Interviewer: The target is a bacterial pyrroline-5-carboxylate reductase catalytic N-terminal domain-containing protein: MKHKIIIIGTGNVGSALNKGLARAGYEVRAVKKGEIAGDVSWADVIVLAIPFGAVQDVARELKTAADGKIVVDVTNALTPEMQLAMGFTTSGAEELQKALPRAHVVKSFNTVFAQHMSDGLVAGQQLTVFAAGDNETARNVVLELGKAIGFDAIDGGPLQNARQLESLGYFNIQLGYVLGNGTDIGFKLLH

The starting nanobody is: DVQLVESGGGLVQPGGSLRLSCVASGFTFSKSIVGWVRQAPGKGLEWVSYINQLNITQYADSVEGRFAISRDNAKNTLYLQMNRLKPEDTAVYYCAKEYDFLLGYADDVSDIAGQGTQVTVSS

A model of the two together, with the target as the first chain:
Amino acid sequence: MKHKIIIIGTGNVGSALNKGLARAGYEVRAVKKGEIAGDVSWADVIVLAIPFGAVQDVARELKTAADGKIVVDVTNALTPEMQLAMGFTTSGAEELQKALPRAHVVKSFNTVFAQHMSDGLVAGQQLTVFAAGDNETARNVVLELGKAIGFDAIDGGPLQNARQLESLGYFNIQLGYVLGNGTDIGFKLLH
Amino acid sequence: DVQLVESGGGLVQPGGSLRLSCVASGFTFSKSIVGWVRQAPGKGLEWVSYINQLNITQYADSVEGRFAISRDNAKNTLYLQMNRLKPEDTAVYYCAKEYDFLLGYADDVSDIAGQGTQVTVSS
């Protein structure tokens, strides 16, 4: 039985994940962050493809509707000035888990530019994606989503490692948008 | 409060030029990636160009070679020089801090602070 996935956010990230997951045969619905009503109860997996500044408002709107569900945090936790929003003693994903204590938060996909999220490729080469979360079953579901899209999906361990993934995603952004490499780049773990 | 105020739009014939301006406040302009996005009638948002804090620029294929982005950090102002305008350049042009749009999280213009300026290219 395939998981039912709701993507909150219809920008380039949300659209790319929708395309990749639908192609892999998942049942996917996508809604804008202000239009969540009704569809959450249908889903097993909630993907937050929204601006970081909207995460707490969306969590407040979801609250008990997210109980027992997998919540995938694909955001980059940045300030409006494009700096890391969280210190080194927490992460955006850990703060989301506090806001949704009965959900299973998994941090993933934030280290990939949107144009590569639908197939996991840069110039025909497979990119790596990571998933970090405290619930092992939820983490494995997200790893399977990444594999089904086309990524080399690597277990990122406990949710505390979201601190590292958010920093790695930030470095990807620095490489692409600040240091002039463009967005036709990505990370590959050689293993 | 982030404010971005666009100006310089108008009606122009094909082949003409316009210069758009955007005055920014409420954030450290000189340390930000800023850029232009546009929305043609009945279409979604399309990025046009951006410039980072190191003055590295990028352009959408549809405008490369015709448009030039620049910034004046002393005036907190972003510019877009648009040359050899075509009817397909007709759109509302928005100035934006580009990290949410460039990263792909923004749904629509409500996630972008500016009000936009209309550019119409018509005979």

Designer: All structures and binding outcomes here are computer predictions, not measurements.

Interviewer: Binder D100 touches target P51, L102 meets target Y177, and D107 bonds to target T10, G11 and K33. Is D100L+L102V+D107W an upgrade?

Designer: No, a predicted downgrade. W107 packs widely, but the binder loses its salt bridges to target K33. That may contribute, though no mutation is isolated.

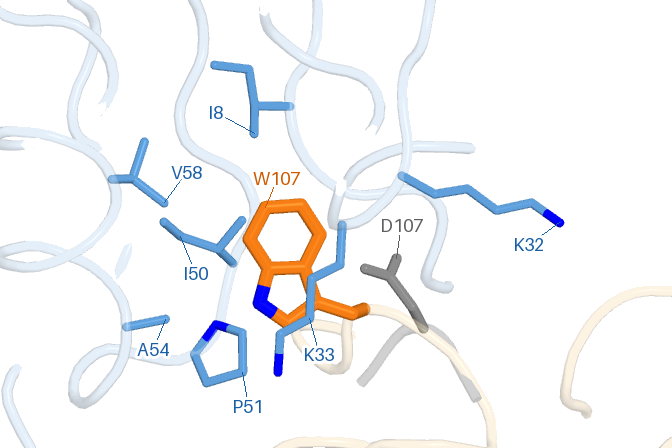
D107W near target K32, K33 and P51, with the old side chain gray, the new orange and target residues blue. The close-ups each come from a single predicted structure, whose polar contacts are dashed; some don't hold up in repeat predictions, and the text doesn't count them.

Interviewer: Binder N52 hydrogen-bonds to the backbone of target Y177 and V178. Could N52S boost binding?

Designer: Predicted binding stays level. Serine hardly reaches them, but binder L54 now meets V178, perhaps compensating.

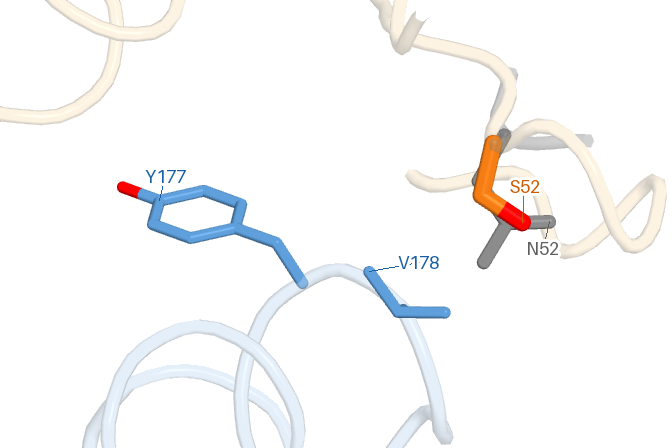
N52S beside target Y177 and V178.

Interviewer: Binder Y105 nestles against target V13, A49, I50 and P51, hydrogen-bonding to V74 and N76. Is Y105I stronger or weaker?

Designer: Far weaker in the prediction, with no reliable pose. Isoleucine probably cannot replace the ring's reach and its hydroxyl.

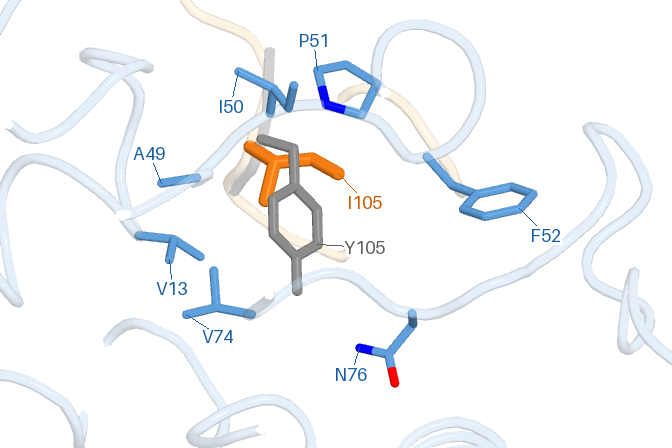
Y105I among target V13, P51, V74 and N76.

Interviewer: How does D107I, removing the binder aspartate paired with target K33, affect binding?

Designer: Hardly at all, as modelled. Isoleucine only grazes target P51, but new hydrogen bonds from binder Y99 and Y105 may offset the losses.

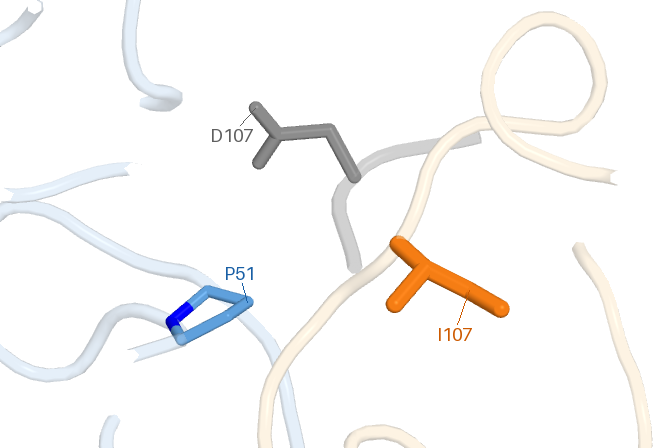
D107I near target P51, with the old binder laid onto the new pose.

Interviewer: Binder N52 and L102 contact target Y177, and I56 touches target G180. Up, down or flat after N52R+I56T+L102W?

Designer: Predicted binding goes down. R52 and W102 still hold Y177, but T56 loses contact, and binder K97 loses its bond to target P80. Either loss could matter.

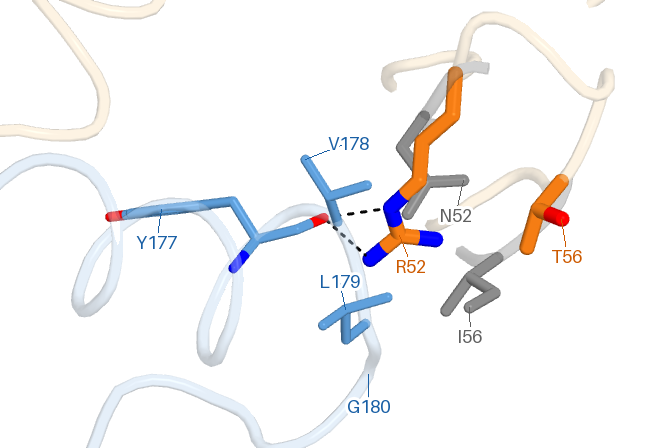
N52R+I56T beside target Y177, V178 and G180.

Interviewer: Binder Q53 brushes target V178, while Y105 and D107 bond to target N76 and T10, respectively. Is Q53M+Y105L+D107R an upgrade?

Designer: No, a large predicted downgrade, without a dependable pose. Given Y105I, losing the tyrosine is a plausible cause.

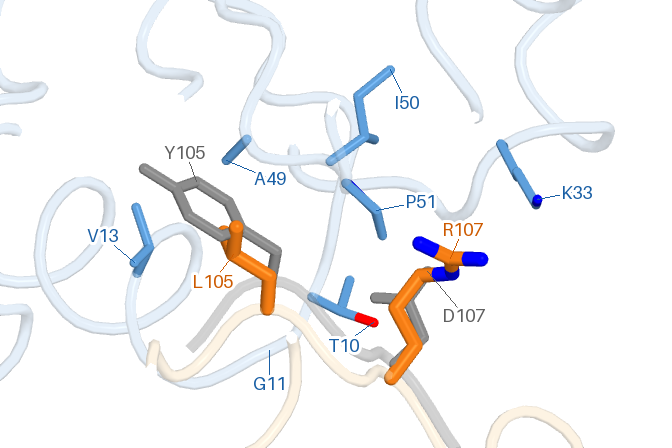
Y105L+D107R near target T10, V13, K33 and P51.

Interviewer: Binder A106 just reaches target G11. Could A106S boost binding?

Designer: Yes, it is predicted to, and this becomes the reference. Serine only skims target G11 and P51, while binder D107 trades hydrogen bonds to the T10 and G11 backbone for packing. These contacts don't clearly explain the gain.

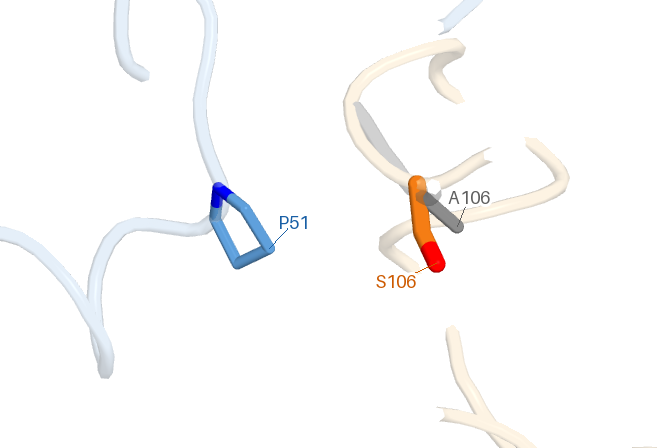
A106S beside target P51.

Interviewer: Binder N52 bonds to target Y177 and V178, D100 touches target P51, and L103 lies against target I173 and Y177. Stronger or weaker with N52L+D100E+L103F?

Designer: Stronger by prediction, so all three carry forward. L52 rests on Y177, E100 keeps P51, and F103 adds target M82. Binder Q53 gains hydrogen bonds to target M82 and Y170. Better hydrophobic packing may position that glutamine.

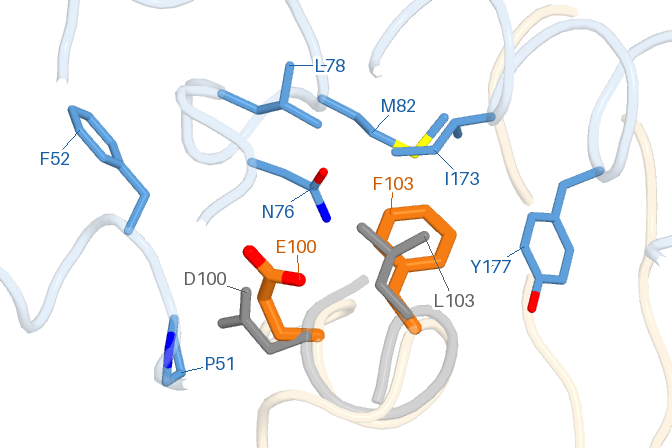
L103F+D100E with target P51, M82, I173 and Y177.

Interviewer: With binder L52 now against target Y177, how does L52S affect binding?

Designer: Very negatively, in the model. Serine shifts to target V178, and binder Q53 loses its new bonds. Serine was harmless earlier, perhaps because those bonds had yet to form.

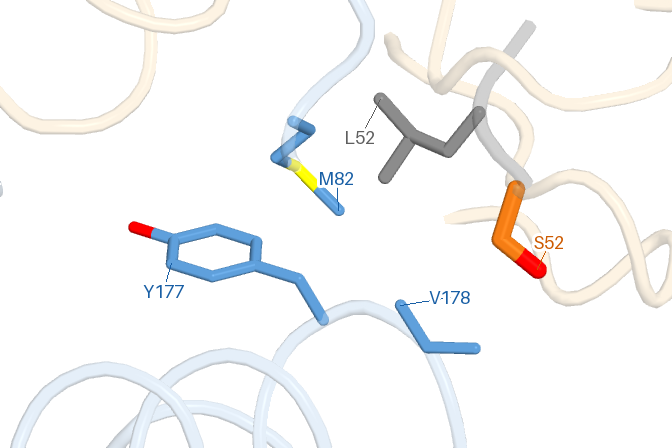
L52S near target M82, Y177 and V178.

Interviewer: Binder Q53 bonds to target M82, Y170 and Q174, Q58 bonds to target Y177, and E100 touches target P51. Up, down or flat after Q53Y+Q58F+E100L?

Designer: Predicted binding falls steeply, and the pose is uncertain. Aromatic rings probably cannot reproduce the glutamines' hydrogen bonds, though the mutations' effects can't be separated.

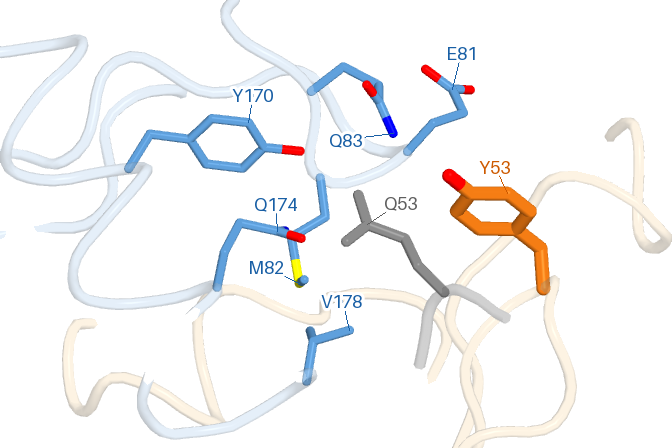
Q53Y near target M82, Y170 and Q174, with the variant laid onto the earlier pose.

Interviewer: Binder Y99 lies along the target loop at L78, T79, P80 and M82. Is Y99T an upgrade over the reference?

Designer: No, a computed downgrade. Threonine keeps only M82, and binder Q53 loses its bond to target Y170. The shorter side chain seems unable to cover the loop.

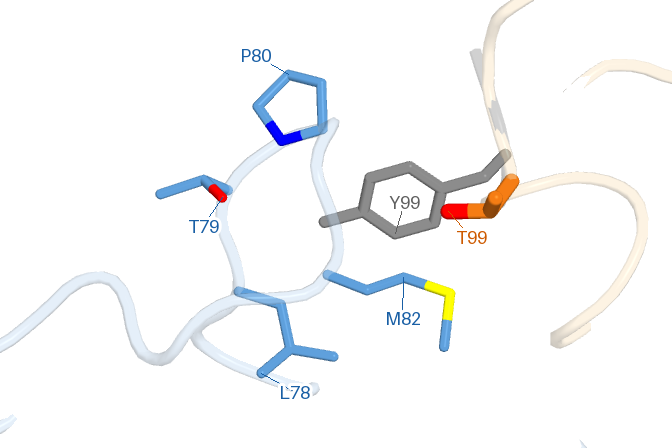
Y99T against target L78, T79, P80 and M82.

Interviewer: Binder K31 grazes target E81, L52 meets target Y177, and Y99 bonds to target T79. Could K31R+L52H+Y99F boost binding?

Designer: No, a large drop is predicted. R31 has no lasting contact, and F99 keeps the packing without the bond. H52 shifts to target V178 while binder Q53 releases target M82 and Y170. That echoes L52S, suggesting the leucine matters.

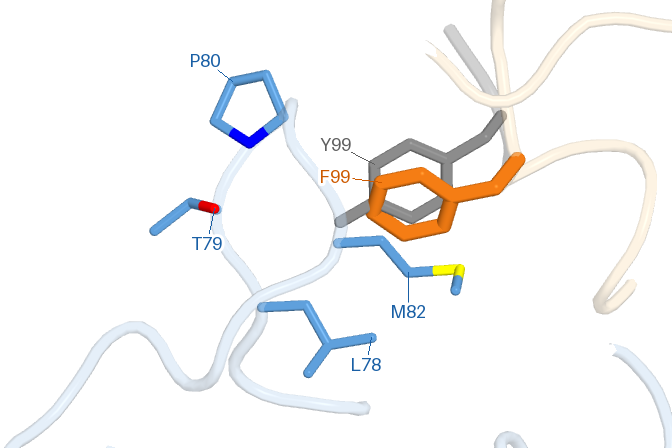
Y99F against target L78, T79, P80 and M82.

Interviewer: Binder L52 and L102 hold target Y177, and S106 skims target P51. Is L52S+L102I+S106D stronger or weaker?

Designer: Much weaker, as computed. D106 gains a salt bridge to target K33, but S52 and I102 scarcely reach Y177, and binder Q53 again loses bonds. L52S alone could account for the drop.

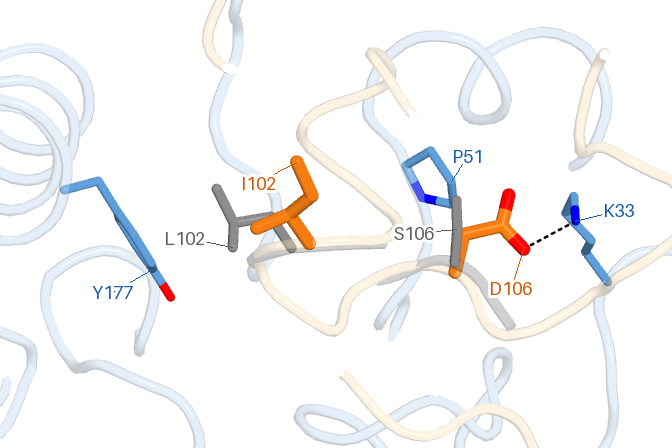
S106D+L102I with target K33, P51 and Y177.

Interviewer: Binder N55 has no stable contact, S106 brushes target P51, and D107 contacts target T10 and G11. How does N55D+S106D+D107Y affect binding?

Designer: Positively, by prediction, making this the reference. D106 hydrogen-bonds to T10 and G11, Y107 leans on P51, and D55 stays unengaged. Binder I33, Q53 and E100 also gain bonds to the target backbone. Aspartate may take over the loop contacts, freeing its neighbor to pack, but no single mutation earns the credit.

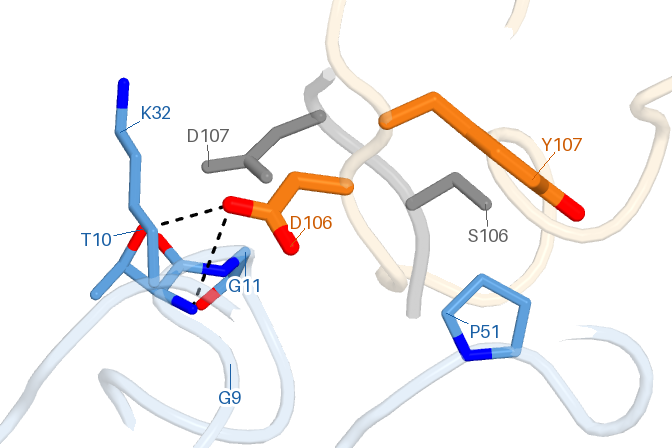
D107Y+S106D near target T10, G11 and P51, with the old binder laid onto the new pose.

Interviewer: Binder S32 grazes target P80 and E81, Q53 bonds to target E81, M82, Y170 and Q174, and E100 bonds to target F52. Up, down or flat after S32W+Q53F+E100Y?

Designer: Sharply down in the prediction, with no trustworthy pose. Phenylalanine cannot make glutamine's side-chain hydrogen bonds, and the added bulk may crowd the interface.

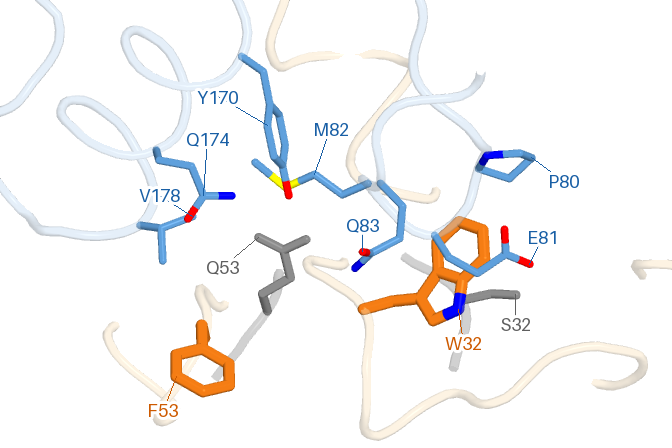
Q53F+S32W near target P80, E81, M82, Y170 and Q174.

Interviewer: Which design is best overall?

Designer: The one carrying N52L+N55D+D100E+L103F+A106D+D107Y, predicted to bind far better than the start, with a confidently modelled interface: DVQLVESGGGLVQPGGSLRLSCVASGFTFSKSIVGWVRQAPGKGLEWVSYILQLDITQYADSVEGRFAISRDNAKNTLYLQMNRLKPEDTAVYYCAKEYEFLFGYDYDVSDIAGQGTQVTVSS

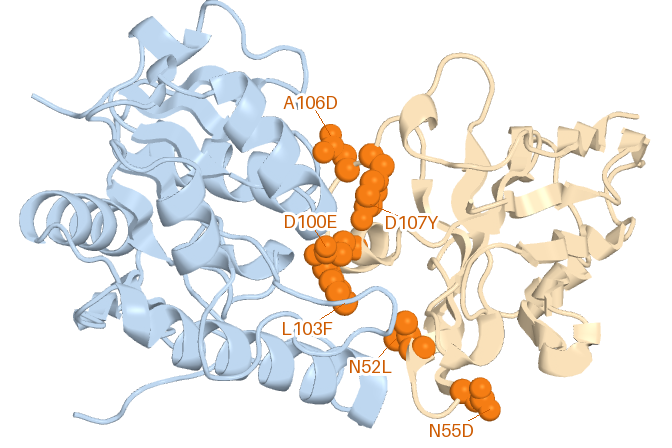
The final complex, with the target pale blue, the binder pale orange and side chains changed from the start as orange spheres.

Interviewer: What does this target want from a binder?

Designer: Numbering the nanobody sequentially, the predictions favor tyrosine at 105, against target V13 and P51, and at 99, along the target's L78 to M82 loop. They favor hydrophobic L52, L102 and F103 around target Y177, with binder Q53 hydrogen-bonding to target E81, M82, Y170 and Q174. Binder G104 pairs with the backbone of target N12 and V13, while binder D106 and Y107 appear to suit target T10, G11 and P51.

They disfavor shrinking Y99 or Y105 and, once Q53's bonds are in place, putting a polar residue at 52. Every design replacing Q53 also fares far worse, though always alongside other mutations.